Biochemist: The target is the regulator of nucleoside diphosphate kinase from Cyclobacterium: MIPLIKTSDADAIFSTINELTPEEKTKEVRQLVSEIQHAKKVTDASMPRKVIQLNSYFEAKFEKNEQLIAMTLVLPKAADLEANRLSLFSPLGVALIGYKEGDRVEWPLPVGRRIIQILKVKNPETVPAS

The starting binder is a nanobody, numbered sequentially along its chain: QGQLVESGGGLVQPGGSLRLSCADAGHFFFINAMGWYRQAPGKERELVARITYDGRTYYADFVKGRFTISRDNAKSTLYLQMNSLKPEDTAMYYCAKLAEGTDSQEGAYWGQGTRVTVSA

Structural biologist: Every structure and outcome here comes from computation, and none from measurement.

Biochemist: Is it true that phenylalanine in place of the binder's Ile31 would leave binding unaffected?

Structural biologist: No, predicted binding drops. Ile31 rests against the target's Phe62 and Trp107, and the variant has no reliable modelled position. A rigid ring may be too bulky beside those aromatics.

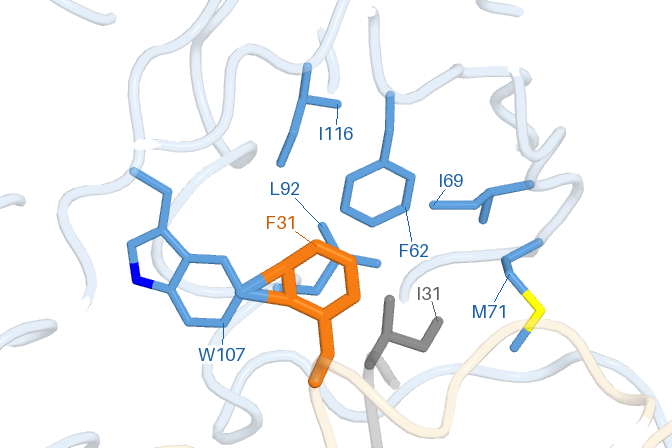
Phenylalanine (orange) in place of Ile31 (gray), with target residues in blue, including Phe62 and Trp107. Each close-up shows one of several predicted models, with close polar atoms joined by dashes; the text counts only contacts that most of the models share.

Biochemist: Suppose the binder has aspartate in place of Phe30. What happens to binding?

Structural biologist: It is predicted to weaken. Phe30 lies against the target's Phe62, so a small charged group probably gives up useful hydrophobic packing. The new complex is too uncertain to confirm that.

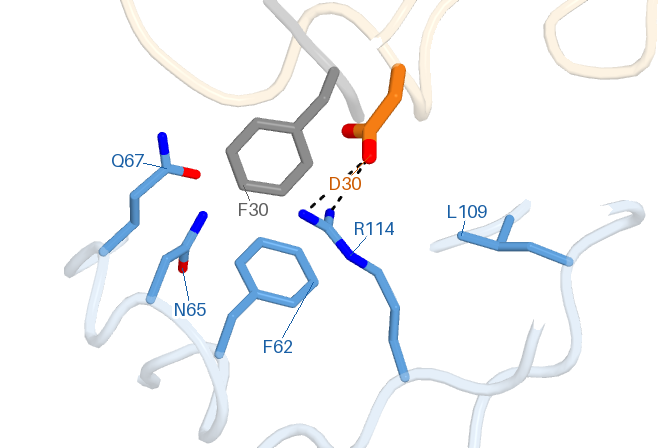
Aspartate in place of Phe30, near target Phe62 and Arg114.

Biochemist: Does leucine in place of Gly101, with phenylalanine in place of Tyr109, sacrifice binding strength?

Structural biologist: No, predicted strength is about the same. Leu101 packs against the target's Thr26 and Glu28, which glycine only grazes, and Phe109 keeps tyrosine's contact with target Glu82. However, binder Lys97 loses target Leu81 and binder Thr102 loses target Thr26, perhaps cancelling any benefit. The starting design remains the current lead.

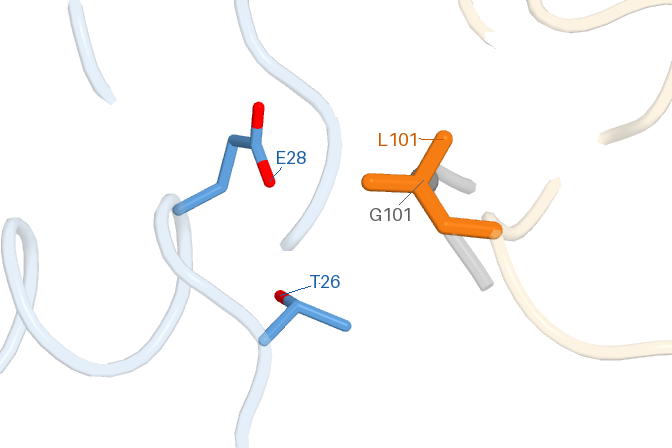
Leucine in place of Gly101, beside target Thr26 and Glu28.

Biochemist: Would histidine in place of Thr102, plus isoleucine in place of Gly107, be a gain or a loss?

Structural biologist: A predicted loss. Thr102 touches the target's Glu24 and Thr26, while Gly107 forms a backbone-to-backbone hydrogen bond with target Leu81. The variant cannot be placed with confidence, and neither mutation can be blamed alone.

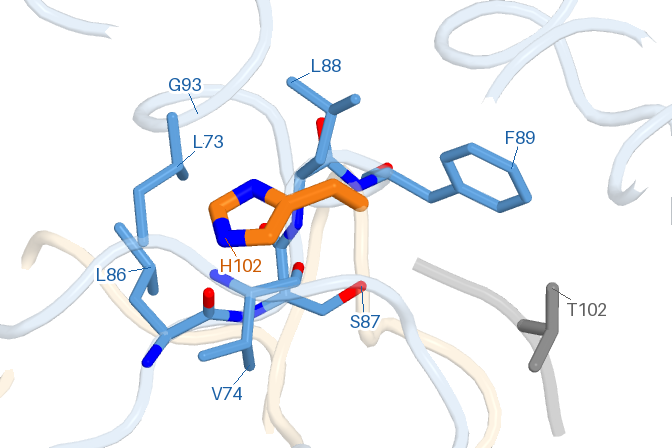
Histidine in place of Thr102, overlaid on the earlier design's pose, with target Leu86, Ser87 and Phe89.

Biochemist: Is it true that arginine in place of Tyr109 would make no difference?

Structural biologist: No, computed binding falls. Tyr109 leans on the target's Glu82. Arginine could in principle pair with that acid, but no dependable arrangement emerges. Since phenylalanine keeps the contact, an aromatic ring may suit this spot better.

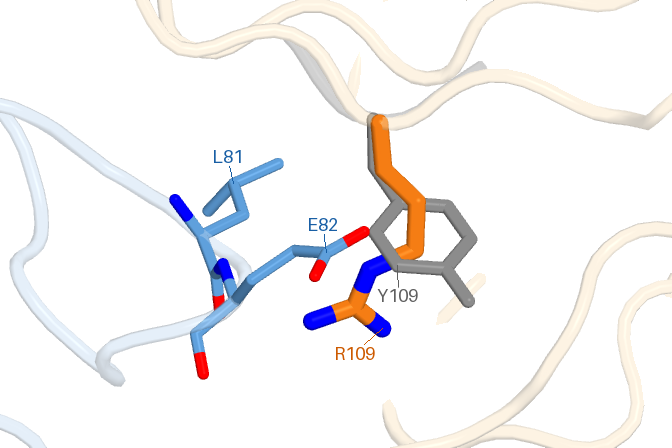
Arginine in place of Tyr109, near target Leu81 and Glu82.

Biochemist: Suppose the next step puts glutamine in place of Asn32. What follows?

Structural biologist: Binding is expected to weaken. Asn32 only brushes the target's Leu81, and the glutamine variant's placement is uncertain, so the contacts don't explain the drop.

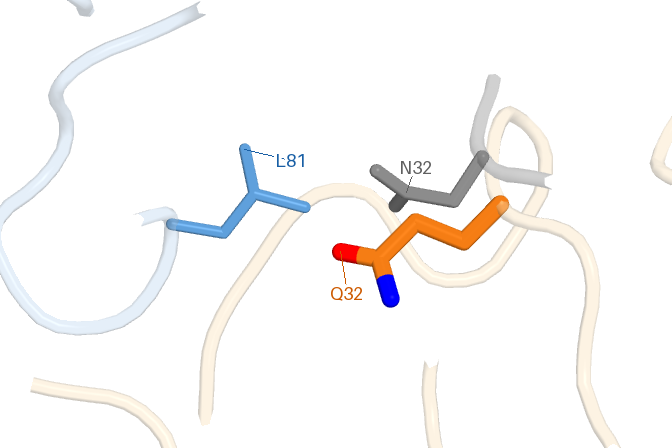
Glutamine in place of Asn32, beside target Leu81.

Biochemist: Does glutamate in place of His27, with aspartate in place of Arg56, cost binding strength?

Structural biologist: Yes, predicted strength suffers. His27 hardly reaches the target's Gln67, but Arg56 forms a salt bridge with target Glu28 and lies against target Lys27 despite their like charges. Removing that bridge could matter, though the paired mutations and an unreliable structure leave the cause open.

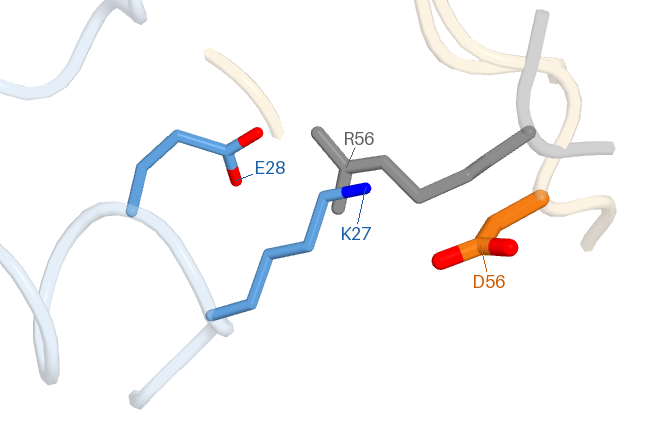
Aspartate in place of Arg56, near target Lys27 and Glu28.

Biochemist: Would tryptophan in place of Tyr53, plus tyrosine in place of Gly107, be a gain or a loss?

Structural biologist: A loss, by the prediction. Tyr53 nestles against the target's Pro91, Trp107 and Leu109, hydrogen bonding to that tryptophan, and binder Gly107 bonds to the backbone of target Leu81. Added bulk at either site might disturb the fit, but there is no trustworthy geometry to check.

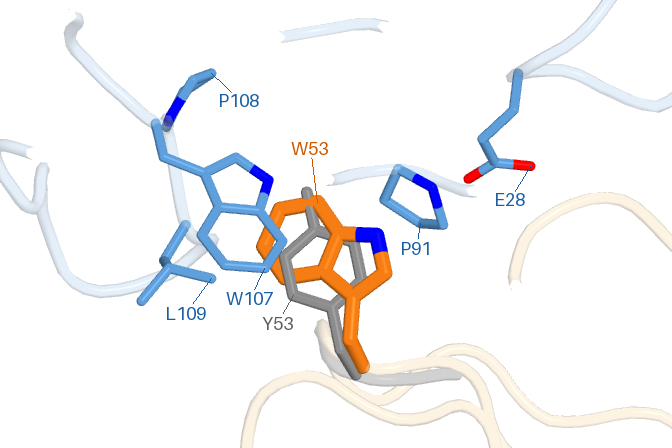
Tryptophan in place of Tyr53, overlaid on the earlier design's pose, with target Pro91, Trp107 and Leu109.

Biochemist: Is it true that arginine in place of Lys97, with leucine in place of Thr102, would leave binding unchanged?

Structural biologist: No, modelled binding declines, so the starting design is still the current lead. Lys97 contacts the target's Leu81, and Thr102 its Glu24 and Thr26. The variant finds no convincing position, and the two effects cannot be separated.

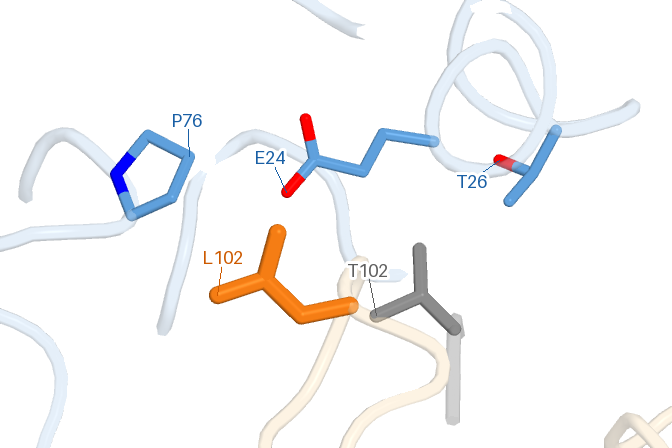
Leucine in place of Thr102, near target Glu24, Thr26 and Pro76.

Biochemist: Suppose the binder takes phenylalanine in place of Asn32 and tyrosine in place of Thr102. What happens?

Structural biologist: Predicted binding improves greatly, and this becomes the current lead. Phe32 packs against the target's Leu81, which asparagine only skims. Tyr102 keeps the contacts with target Glu24 and Thr26, and binder His27 now settles against target Gln67. Covering a hydrophobic leucine with a ring is a plausible benefit, but either mutation could be responsible.

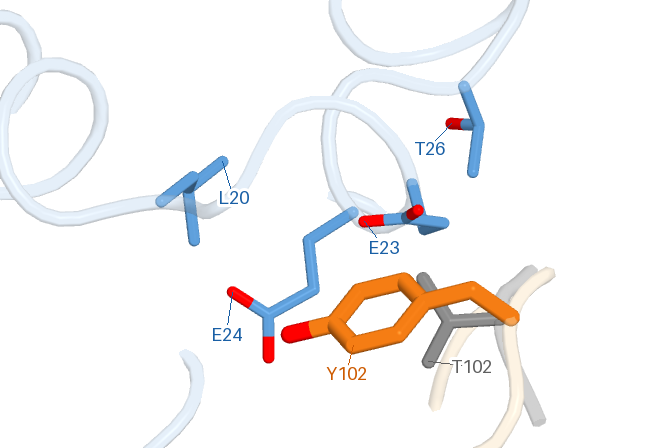
Tyrosine in place of Thr102, with target Leu20, Glu23, Glu24 and Thr26.

Biochemist: On that new lead, does aspartate in place of Phe30, with leucine in place of Gly101, sacrifice strength?

Structural biologist: Yes, computed binding is weaker. Phe30 here packs against the target's Phe62 and Arg114, whereas Asp30 offers only a salt bridge to that arginine. Leu101 meets target Glu28, replacing glycine's faint touch on target Thr26. The aspartate also hurts on its own, which suggests that a charge pair cannot replace the ring's packing.

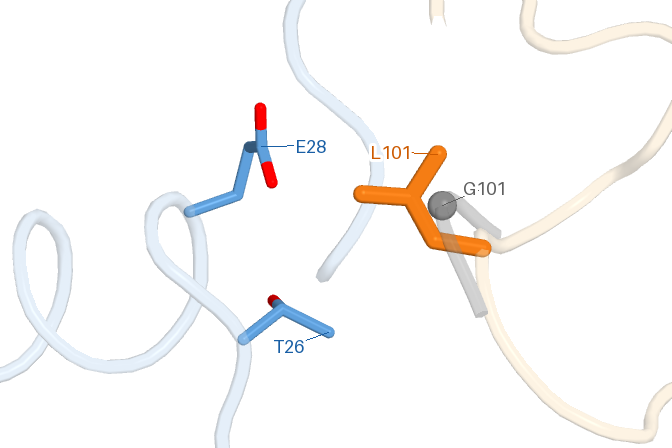
Leucine in place of Gly101, near target Thr26 and Glu28.

Biochemist: Would leucine in place of Tyr53 be a gain or a loss?

Structural biologist: A large predicted loss. Leucine still touches the target's Pro91 and Trp107 but misses its Leu109. Being hydrophobic is apparently not enough, and tyrosine's broad, flat ring probably fits this patch better than a branched chain.

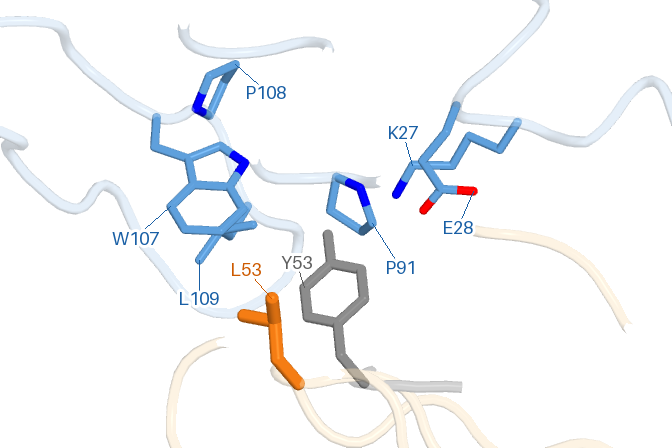
Leucine in place of Tyr53, with target Pro91, Trp107 and Leu109.

Biochemist: Is it true that asparagine in place of Glu100, with lysine in place of Gly107, would leave binding unaffected?

Structural biologist: No, predicted binding rises, and both mutations join the current lead. Glu100 rests on the target's Pro76, whereas Asn100 packs against target Phe89 and hydrogen bonds to its backbone. Lys107 shifts the backbone bond from target Leu81 to Ala79 and touches the neighbouring Asp80.

Elsewhere, binder Phe32 gains target Met71, binder Arg50 forms a salt bridge with target Glu23, and binder Tyr102 moves from target Glu24 to Glu23, while binder Ala99 leaves target Leu81. The binder's CDR3 loop seems to resettle, with neither mutation's share isolated.

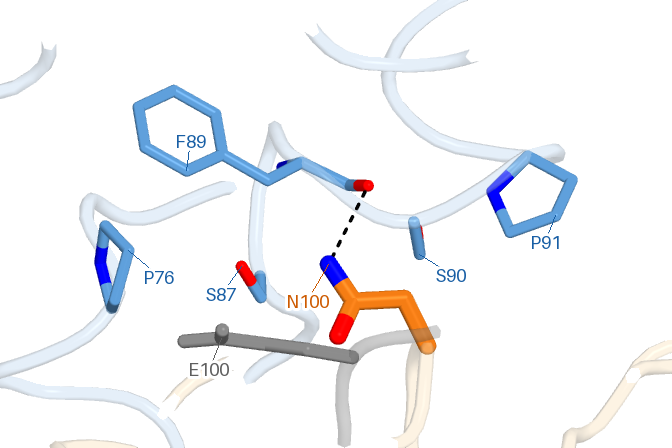
Asparagine in place of Glu100, with target Pro76, Ser87 and Phe89.

Biochemist: Suppose glutamate is introduced in place of Gly101. What happens to binding?

Structural biologist: It is predicted to improve, so this mutation is carried forward too. Gly101 has no stable contact, while Glu101 packs against the target's Glu28 and Pro91. That packing may outweigh the repulsion between the two acids.

Nearby changes could also help. Binder Asn100 switches its hydrogen bond from target Phe89 to Ser87, and binder Lys107 bonds to the backbone of target Lys77. Meanwhile, binder Tyr102 returns from target Glu23 to Glu24, and binder Phe32 loses target Met71.

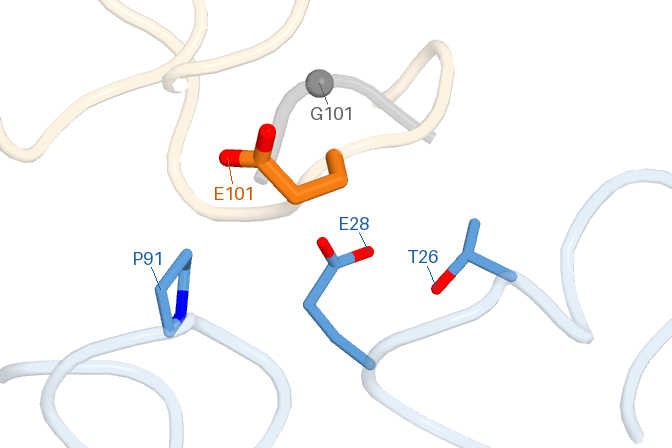
Glutamate in place of Gly101, with target Thr26, Glu28 and Pro91.

Biochemist: Does arginine in place of Tyr53, with glycine in place of Arg56, sacrifice binding strength?

Structural biologist: Yes, predicted strength falls sharply. Arg53 keeps the target's Pro91 and Trp107 but loses its Leu109, and brings a charge to a hydrophobic patch. Gly56 gives up both the salt bridge to target Glu28 and the packing against target Lys27. Either could be costly. Other contacts shift both ways: for example, the binder's Gln1 and Lys97 leave target Leu81 as binder Ala99 reaches it.

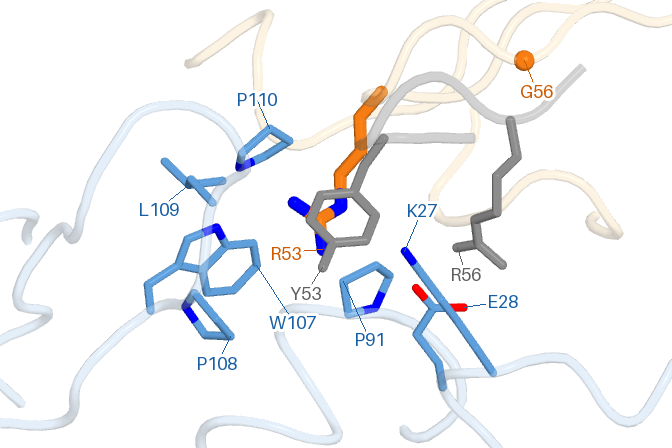
Arginine in place of Tyr53 and glycine in place of Arg56, with target Lys27, Glu28, Pro91 and Trp107.

Biochemist: Would glycine in place of Tyr53 be a gain or a loss?

Structural biologist: A heavy loss in computed binding. Glycine makes no lasting contact, so this position's packing against the target's Pro91, Trp107 and Leu109 disappears. Binder Ile31 picks up target Leu92, while binder Tyr109 loses target Leu81. As a single mutation, this step points to the tyrosine side chain as an anchor.

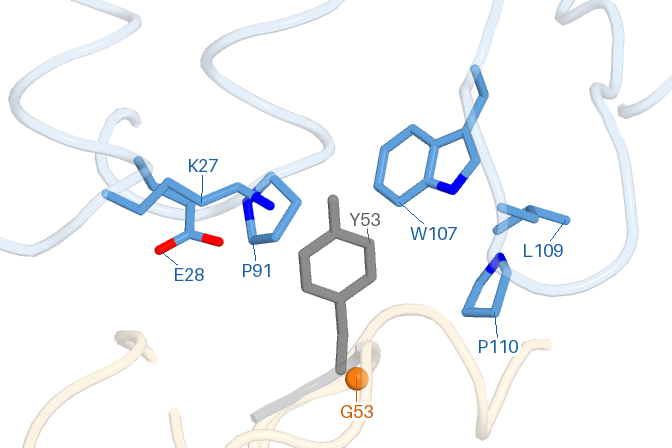
Glycine in place of Tyr53, near target Pro91, Trp107 and Leu109.

Biochemist: Is it true that leucine in place of Tyr53, with arginine in place of Lys97, would leave binding as it is?

Structural biologist: No, predicted binding drops steeply, and the current lead stands. Leu53 retains the target's Pro91, Trp107 and Leu109, and Arg97 still meets target Leu81, so those contacts don't explain it. Among other gains and losses, hydrogen bonds vanish between binder His27 and target Gln67, and between binder Lys107 and target Lys77. Leu53 is the likelier cause, since it is also very damaging alone.

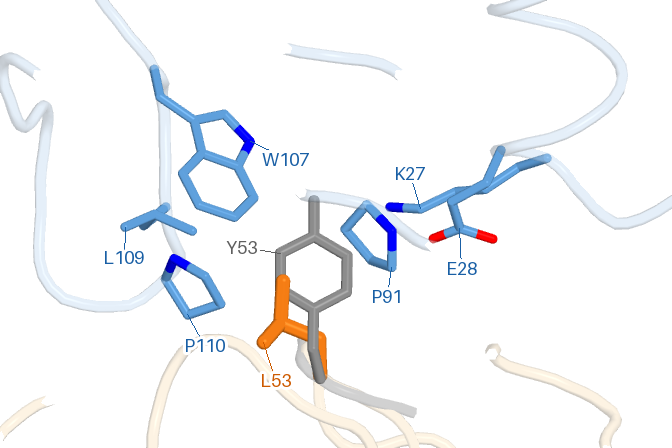
Leucine in place of Tyr53, beside target Pro91, Trp107 and Leu109.

Biochemist: Which design ranks best overall?

Structural biologist: The one carrying Phe32, Asn100, Glu101, Tyr102 and Lys107. It is predicted to bind far better than the start, with a confidently modelled interface: QGQLVESGGGLVQPGGSLRLSCADAGHFFFIFAMGWYRQAPGKERELVARITYDGRTYYADFVKGRFTISRDNAKSTLYLQMNSLKPEDTAMYYCAKLANEYDSQEKAYWGQGTRVTVSA

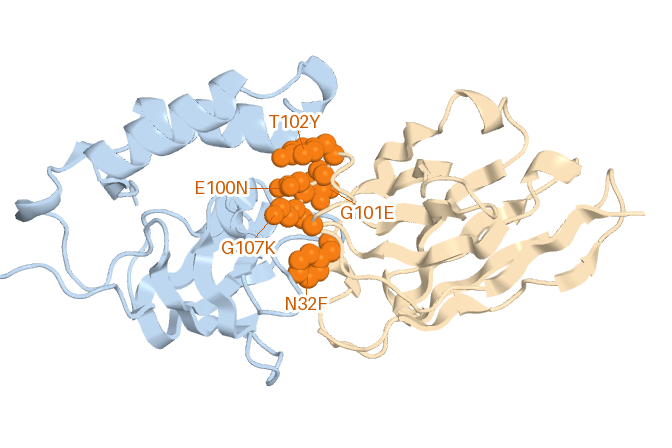
The whole final complex, with the target pale blue, the binder pale orange and side chains that differ from the start as orange spheres.

Biochemist: What does this target want from a binder?

Structural biologist: The predictions favor aromatic and hydrophobic side chains on its nonpolar patches. In the binder's CDR2, that means Tyr53 against target Pro91, Trp107 and Leu109. In CDR1, it means Phe28, Phe30 and Ile31 around target Phe62, with Phe32 on target Leu81 and Leu86. The binder's Lys97 and Tyr109 help cover that same Leu81.

Around that packing, they favor polar partners. Binder Asp54 and Arg56 form salt bridges with target Lys27 and Glu28 respectively, while binder Asn100 and Lys107 hydrogen bond to target Ser87 and the Lys77 backbone. Binder Glu101 reaches target Pro91, and binder Tyr102 lies against target Glu24 and Thr26. Of the retained mutations, only Glu101 shows its benefit in isolation.

Above all, the predictions argue against trading the binder's Tyr53 for leucine or glycine. They also disfavor aspartate at binder position 30, phenylalanine at 31, glutamine at 32 and arginine at 109. Where a ring already packs well, they favor keeping it over exchanging it for a possible salt bridge.